# Side-chain swaps in a minibinder against an MmcQ/YjbR family protein

The starting design is a helical, 70-residue minibinder that rests its second helix, and the loop before it, against strands and loops of a bacterial MmcQ/YjbR family DNA-binding protein.

Target sequence: MELTRLRSFLLTLPGAQEDTPFGPEILVYRIAGKMFALLDWQAEPLRLNLKCEPELALLLRELHPEVKPGWHMNKQHWNTVTFSDGLADDLWQGWVHHSYERVVAGLPKAKRPQAPQQ

Starting design: SEERRRKRRALLRVLERWDKESVEYALNAGGGDLRKVIRALMRQAGLSAEEDFRIALRTFERVARRRLAE

Predicted complex (target, then binder):
Amino acid sequence: MELTRLRSFLLTLPGAQEDTPFGPEILVYRIAGKMFALLDWQAEPLRLNLKCEPELALLLRELHPEVKPGWHMNKQHWNTVTFSDGLADDLWQGWVHHSYERVVAGLPKAKRPQAPQQ
Amino acid sequence: SEERRRKRRALLRVLERWDKESVEYALNAGGGDLRKVIRALMRQAGLSAEEDFRIALRTFERVARRRLAE
């Protein structure tokens, strides 16, 4: 996985912002100030922390060797994905969308990137 | 100096905006990695003094207690 490609995908999500609250070595991705992804961009292979529904998080860890309990995160709610060769794009892209959508679902409706129409 | 006070205020605002998940990340990283994070944030703010490090660490501890109580 190439760093520029992964960063670009994360930033295409509506309202996504990147910052470095912990210094330059960790890129944090937020929607309305809440973390949905945390990228260890100096890791080889790249590692990405993603939020996940707790039961699904356990299932993904059982099904995918690339998925481990969240590094430096609450392990009930977070996984770490290692971008080894052969990890299918539709898998990790789906896991990113799942994380983003869970965080959005926890926001007050007024803070969601697609505010309700009248 | 006023410049140093302005830089310190900027650093402390970064820490004060940390949410619970950011606090948990820093605590899970451990003491050595926490100090590295604070030092990196100080460098980005243009600070290097040990007094500012101690103030930042105390601010983190205060923020952490507040966020973990939520």

On helix 2, binder Tyr25 sits among target Phe22, Leu38, His72 and Met73. Binder Trp18 lies against target Pro21 and Phe22, and binder Ser22 and Val37 also meet that phenylalanine. Binder Asn28 and Ala29 lean on target His72, while binder Asp19 and Glu21 form salt bridges with target Arg30 and Lys51, respectively.

All structures and effects described here are computed predictions, assessed at the interface, rather than measurements. Each design is built from and compared with the current lead, initially the starting design.

## Tyr25→Thr/Gln44→Asn

Tyr25→Thr/Gln44→Asn is predicted to be deleterious, and the binder cannot be placed reliably. Threonine is probably too short to replace the ring between target Phe22, Leu38, His72 and Met73. Binder Gln44, on helix 3, only grazes target Thr20 and seems the lesser loss, though the swaps are not separated.

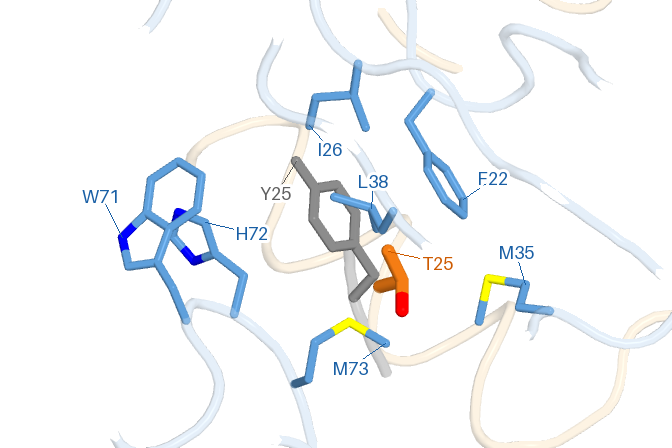
Tyr25→Thr, with the old side chain gray, the new one orange and target residues, including Phe22, Leu38 and His72, blue. In every panel, a dashed line is a polar contact in that particular model; the text follows the consensus of the predictions, so the two can differ.

## Asp19→Leu/Ala29→Ser

The prediction for Asp19→Leu/Ala29→Ser is deleterious. No dependable pose emerges, but leucine in the binder's loop cannot keep the salt bridge to target Arg30, and serine adds polarity where alanine meets target His72. Either could contribute.

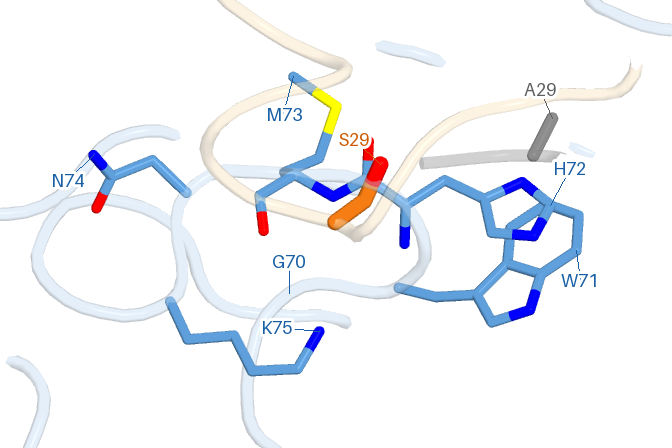
Ala29→Ser, overlaid on the earlier pose near target Trp71, His72 and Met73.

## Trp18→Tyr/Tyr25→Phe

Trp18→Tyr/Tyr25→Phe is predicted to be beneficial and becomes the current lead. Binder Phe25 keeps the tyrosine's partners and adds target Ile26 and Trp71, suggesting that this largely nonpolar pocket suits a ring without a hydroxyl. Binder Tyr18 gives up target Phe22 but stays against Pro21 and hydrogen bonds to its backbone.

Nearby, the backbone of binder Arg17 gains a hydrogen bond to target Arg30, while binder Asp19 contacts target Lys34 and hydrogen bonds to the Met35 backbone. Neither swap can be credited alone.

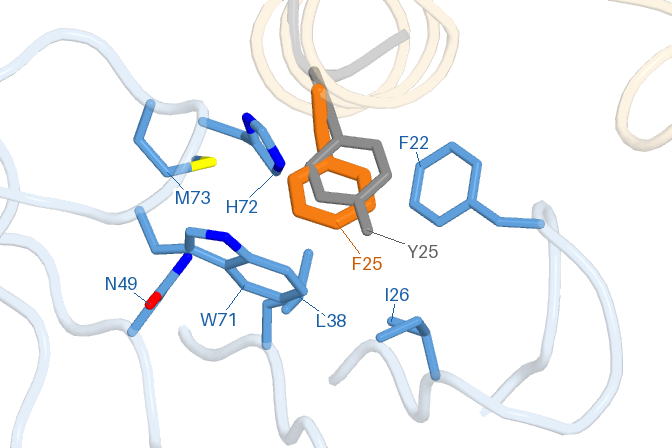
Tyr25→Phe among target Phe22, Ile26, Leu38 and Trp71.

## Val14→Met

Val14→Met, on helix 1, is predicted to be neutral, so the current lead stays. Valine has no stable partner, whereas the longer methionine reaches target Pro21. That gain may be offset by two losses: the hydrogen bond from binder Arg17 to target Arg30, and a salt bridge from binder Lys36 to target Glu25.

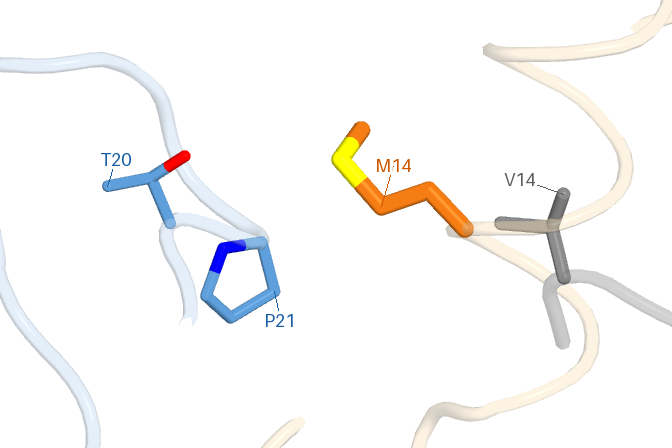
Val14→Met beside target Thr20 and Pro21.

## Glu21→Asp/Ala29→Lys/Gln44→Glu

Together, Glu21→Asp/Ala29→Lys/Gln44→Glu are predicted to be beneficial, and all are carried forward. The shorter binder Asp21 keeps the salt bridge to target Lys51 and the packing against Trp78, losing contact with Met35 and Met73 but adding a hydrogen bond to Trp78. Binder Lys29 extends to target Ile26 as well as His72. Binder Glu44 loses glutamine's faint contact with target Thr20 and Pro21. The helix 2 swaps look the likelier contributors, but neither is isolated.

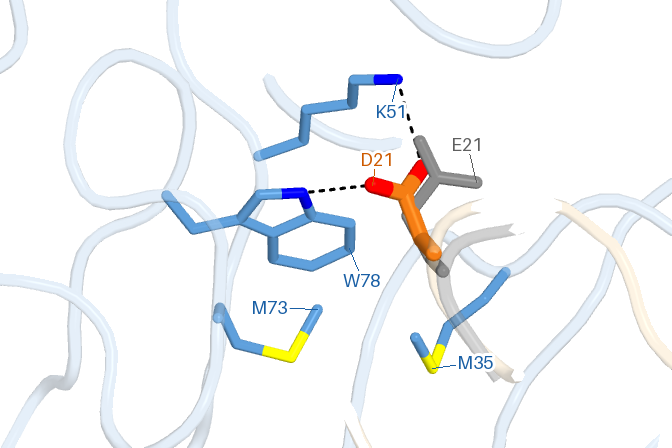
Glu21→Asp with target Met35, Lys51, Met73 and Trp78.

## Arg17→Lys/Asp21→Glu

The design carrying Arg17→Lys/Asp21→Glu is predicted to be deleterious. On helix 1, binder Lys17 retains the contacts with target Arg30 but lacks arginine's salt bridge to target Asp19. Binder Glu21 still pairs with target Lys51 and regains Met73, yet loses the hydrogen bond to Trp78. Both swaps preserve charge, so side-chain geometry appears to matter.

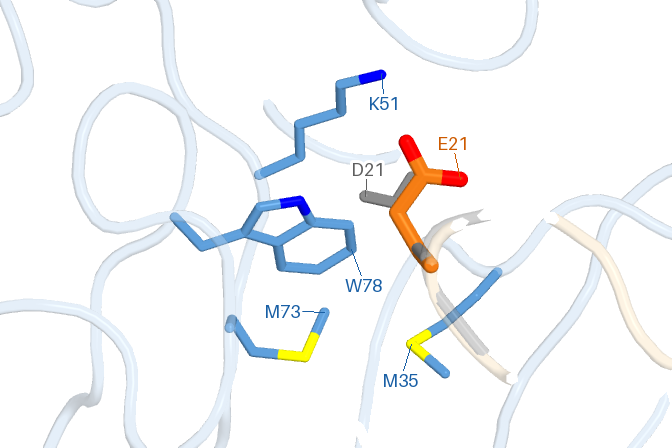
Asp21→Glu near target Lys51 and Trp78.

## Phe25→Val

On its own, Phe25→Val is predicted to be strongly deleterious. The binder no longer settles into a credible pose. A small, branched side chain presumably cannot span the pocket from target Phe22 and Leu38 to Trp71 and His72, so being hydrophobic is not enough here.

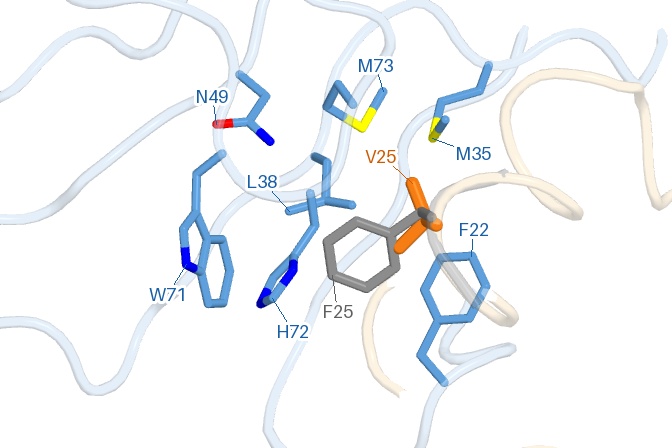
Phe25→Val amid target Phe22, Leu38, Trp71 and Met73.

## Glu24→Ala/Phe25→Asp

Glu24→Ala/Phe25→Asp is predicted to be strongly deleterious, leaving the binder's placement uncertain. Binder Glu24 only brushes target His72 and Asn74 in the current lead. The likelier cost is at binder position 25, where aspartate removes the ring and would bring a charge into mostly nonpolar surroundings.

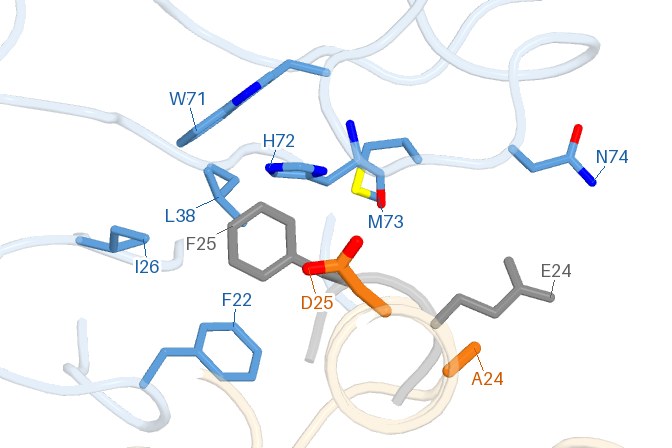
Glu24→Ala/Phe25→Asp, superimposed on the earlier pose by target Phe22, His72 and Asn74.

## Arg17→Gln/Ser22→Met/Asn28→His

The combination Arg17→Gln/Ser22→Met/Asn28→His is predicted to be deleterious. Binder Met22 fits against target Pro21, Phe22, Arg30 and Met35, where serine makes only light contact. However, binder Gln17 loses the salt bridge to target Asp19, and binder His28 loses the hydrogen bond to the backbone of target His72. The added packing may not repay these polar losses.

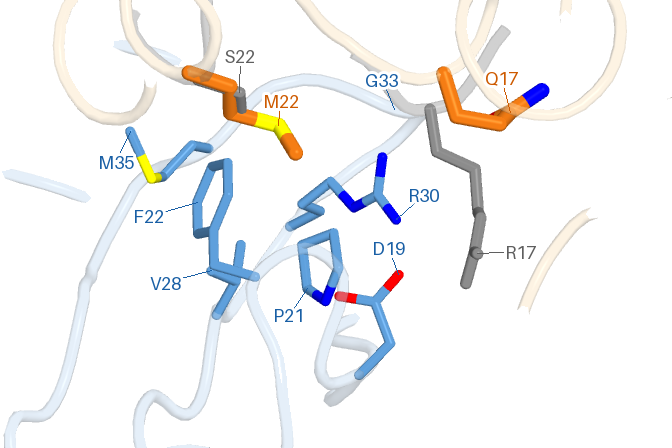
Ser22→Met and Arg17→Gln with target Asp19, Phe22, Arg30 and Met35.

## Val14→Met alongside Asp21, Lys29 and Glu44

In this background, Val14→Met is predicted to be strongly beneficial and joins the current lead. Methionine again reaches target Pro21, and binder Arg17 again loses its hydrogen bond to target Arg30. This time helix 3 also engages: binder Leu41 meets target Phe22, and binder Glu44 meets target Pro24, despite approaching the like charge of target Glu25.

The same swap is predicted to be neutral before Glu21→Asp/Ala29→Lys/Gln44→Glu, so its value depends on context, perhaps through a small shift in how the binder sits.

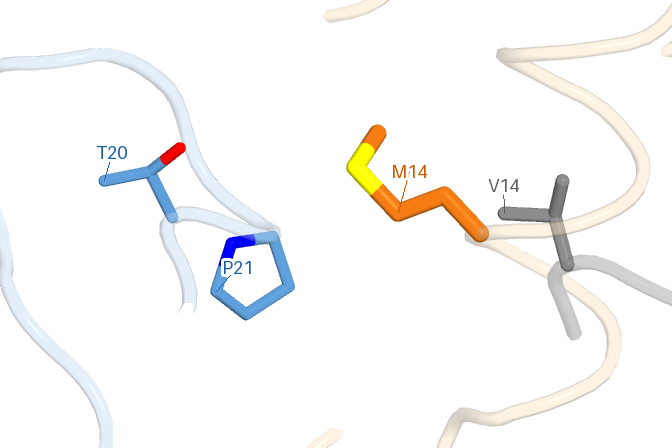
Val14→Met next to target Thr20 and Pro21.

## Asp21→Glu/Ser22→Pro

A strongly deleterious effect is predicted for Asp21→Glu/Ser22→Pro, with no trustworthy pose. In the current lead, binder Ser22 touches target Phe22 and hydrogen bonds to Arg30. Proline lacks the hydroxyl and may distort helix 2, while lengthening binder Asp21 risks its hydrogen bond to target Trp78.

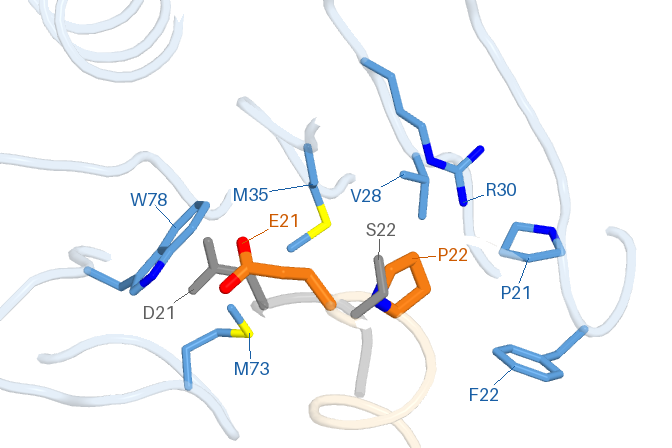
Asp21→Glu/Ser22→Pro near target Phe22, Arg30 and Trp78.

## Leu34→Pro/Arg43→Lys

Leu34→Pro/Arg43→Lys is predicted to be beneficial, and both swaps enter the current lead. Neither of these helix 3 positions has a lasting target contact before or after, so direct contacts do not explain the gain. Binder Glu44 is no longer close to target Glu25, which may ease repulsion.

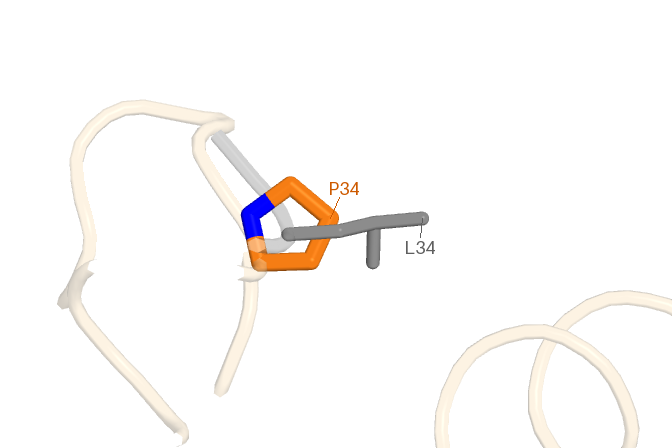
Leu34→Pro, with no target residue near enough to draw.

## Phe25→Val/Asn28→Leu/Lys29→Met

Phe25→Val/Asn28→Leu/Lys29→Met, all on helix 2, is predicted to be strongly deleterious. Binder Val25 reaches target Phe22, Leu38 and Met73 but misses Ile26, Trp71 and His72. Binder Leu28 gains target Met73 but cannot make asparagine's hydrogen bond to His72. Binder Met29 trades target Ile26 for Phe22, which binder Ala26 no longer touches. Given the effect of Phe25→Val alone, an underfilled pocket could explain much of this.

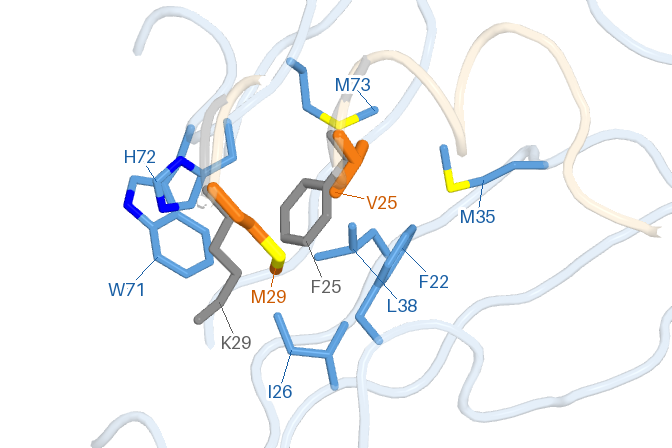
Phe25→Val and Lys29→Met with target Phe22, Ile26, Leu38 and His72.

## Asp19→Thr/Phe25→Tyr

The pair Asp19→Thr/Phe25→Tyr is predicted to be strongly deleterious. Binder Thr19 only skims the target, losing the salt bridge to Arg30 and the hydrogen bond to the Met35 backbone. Binder Tyr25 lacks contact with target Ile26 and Trp71, as in the starting design.

The disturbance appears to spread. Binder Asp21 and Ser22 lose their hydrogen bonds to target Trp78 and Arg30, and binder Lys29 leaves target Ile26, although binder Val37 picks up target Phe22.

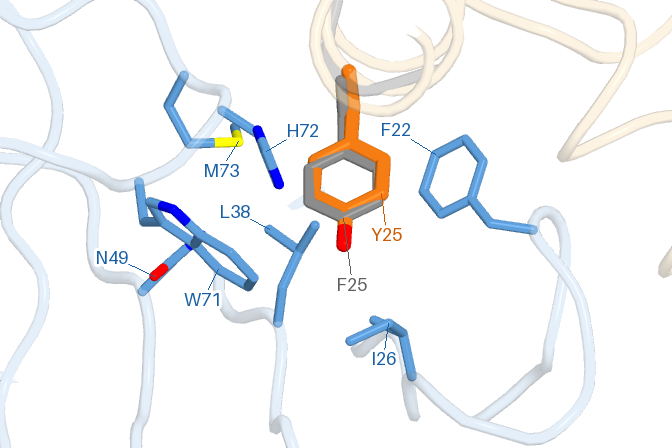
Phe25→Tyr among target Phe22, Ile26, Leu38 and Trp71.

## Asp19→Gly/Phe25→Asp/Asn28→Leu

For Asp19→Gly/Phe25→Asp/Asn28→Leu, the predicted effect is strongly deleterious, and the pose is too uncertain to interpret. The swaps remove the acid facing target Arg30, the ring in the pocket and the amide that bonds to target His72. Their shares cannot be separated.

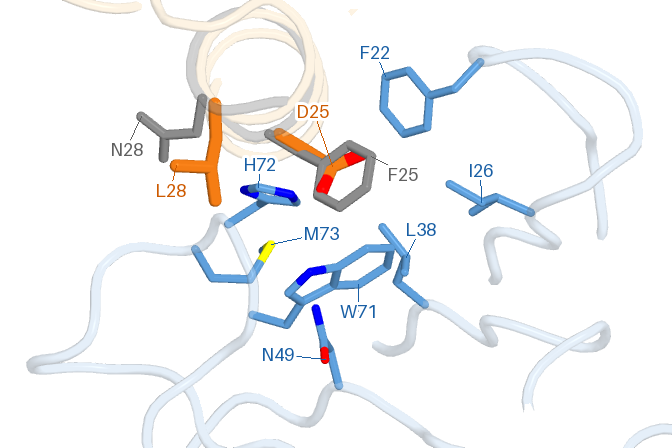
Phe25→Asp and Asn28→Leu, overlaid on the earlier pose near target Phe22, His72 and Met73.

## Tyr18→Glu/Glu44→Asp

Tyr18→Glu/Glu44→Asp is predicted to be strongly deleterious. Binder Glu18 still touches target Pro21 and Phe22 and gains a salt bridge to Arg30, but loses the hydrogen bond to the Pro21 backbone. Binder Asp44 leaves target Pro24 and lies near Glu25, where repulsion is likely. Binder Ser22 trades its hydrogen bond with target Arg30 for contact with Met35, and binder Lys29 loses target Ile26. The new salt bridge apparently cannot compensate.

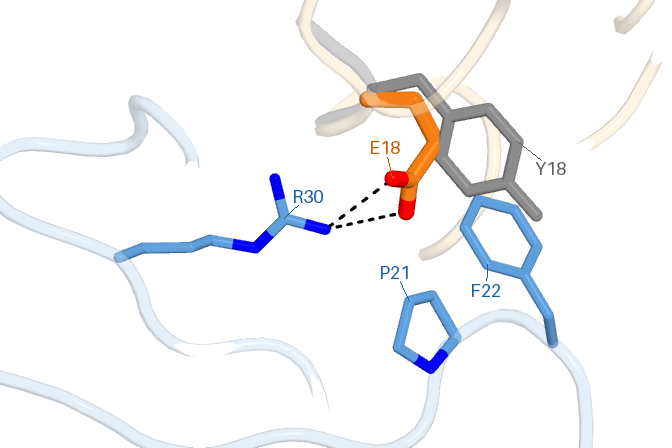
Tyr18→Glu beside target Pro21, Phe22 and Arg30.

## Asp19→Met/Phe25→Ile/Leu41→Phe

Combining Asp19→Met/Phe25→Ile/Leu41→Phe is predicted to be strongly deleterious and yields no reliable arrangement. Methionine cannot form the salt bridge with target Arg30, and isoleucine probably fills the pocket less well than a flat ring. These changes obscure whether a larger residue at binder position 41 suits target Phe22.

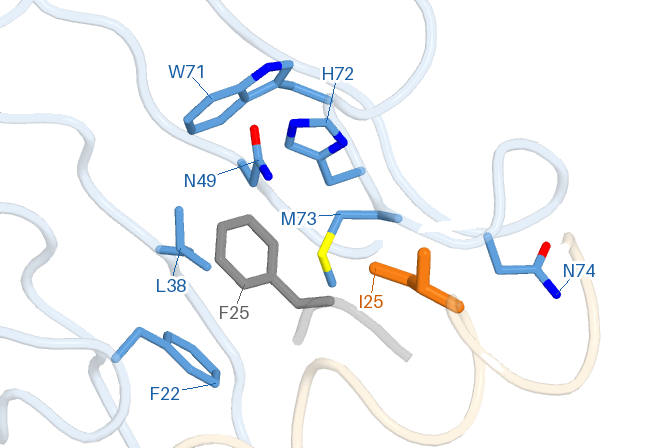
Phe25→Ile, placed on the earlier pose among target Phe22, Leu38 and Trp71.

## Leu41→Met/Glu44→Tyr

Leu41→Met/Glu44→Tyr is predicted to be neutral and is not carried forward. Binder Met41 keeps target Phe22 and adds Pro21, while binder Tyr44 keeps target Pro24 and adds Gly23. This face of helix 3 seems to tolerate other side chains without profiting from the extra contact.

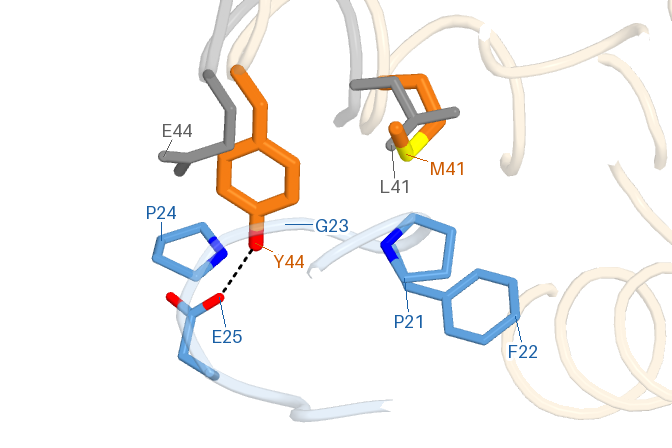
Leu41→Met/Glu44→Tyr along target Pro21, Phe22, Gly23 and Pro24.

## Asp19→Lys/Phe25→Tyr

Asp19→Lys/Phe25→Tyr is predicted to be strongly deleterious, with no convincing placement of the binder. Lysine would put a positive charge beside target Arg30 and Lys34, and tyrosine returns a hydroxyl to the pocket. Other designs hold a pose with binder Tyr25, so the charge reversal probably contributes.

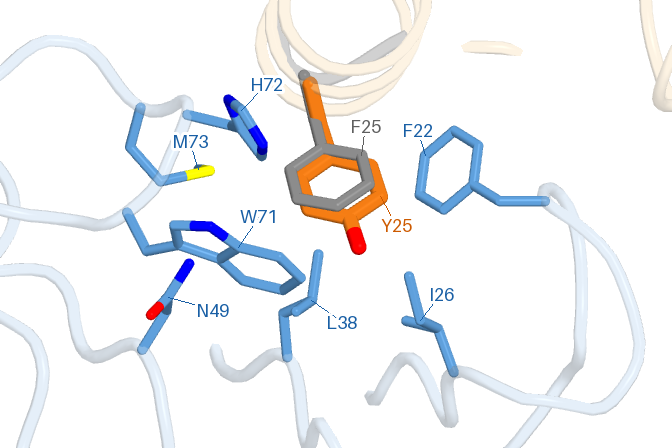
Phe25→Tyr, superimposed on the earlier pose by target Phe22, Ile26 and Trp71.

## The resulting design

The best design overall is the lead that follows Leu34→Pro/Arg43→Lys. It carries Val14→Met/Trp18→Tyr/Glu21→Asp/Tyr25→Phe/Ala29→Lys/Leu34→Pro/Arg43→Lys/Gln44→Glu. Together these are predicted to be strongly beneficial relative to the start, and the interface is modelled with confidence.

Its sequence: SEERRRKRRALLRMLERYDKDSVEFALNKGGGDPRKVIRALMKEAGLSAEEDFRIALRTFERVARRRLAE

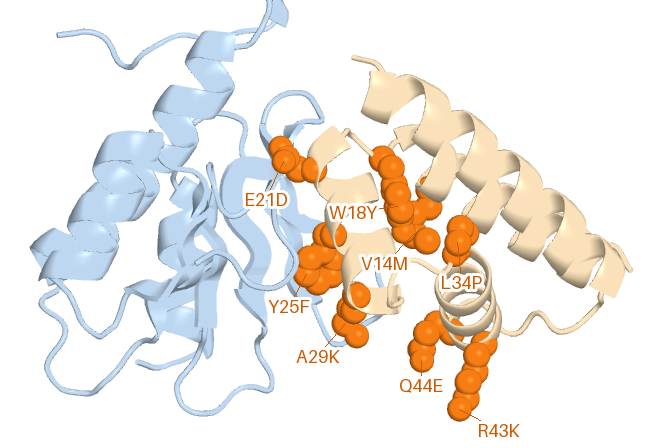
The whole complex, with the target pale blue, the binder pale orange and side chains that differ from the start as orange spheres.

## What this target wants from a binder

The predictions most clearly favor phenylalanine at binder position 25, filling the pocket of target Phe22, Ile26, Leu38, Trp71, His72 and Met73. Valine alone is strongly disfavored. Designs introducing threonine, isoleucine, aspartate or tyrosine there also fall behind, though each carries other swaps.

Around the ring, the predictions favor well-placed polar groups, on evidence from combined swaps. Binder Asp19 pairs with target Arg30, and binder Asp21 with target Lys51 and Trp78. Binder Tyr18 and Asn28 hydrogen bond to the target backbone at Pro21 and His72, and binder Ser22 to target Arg30.

At the edges, the favored design sets binder Met14 against target Pro21, a gain that depends on background, and the long binder Lys29 against target Ile26 and His72. Binder positions 41 and 44 allow some variety in side chains that pack along the target loop from Pro21 to Pro24.

The predictions argue against shrinking or charging binder position 25, removing the acid at 19, placing proline at 22, bringing an acid close to target Glu25, or giving up hydrogen bonds for bulk.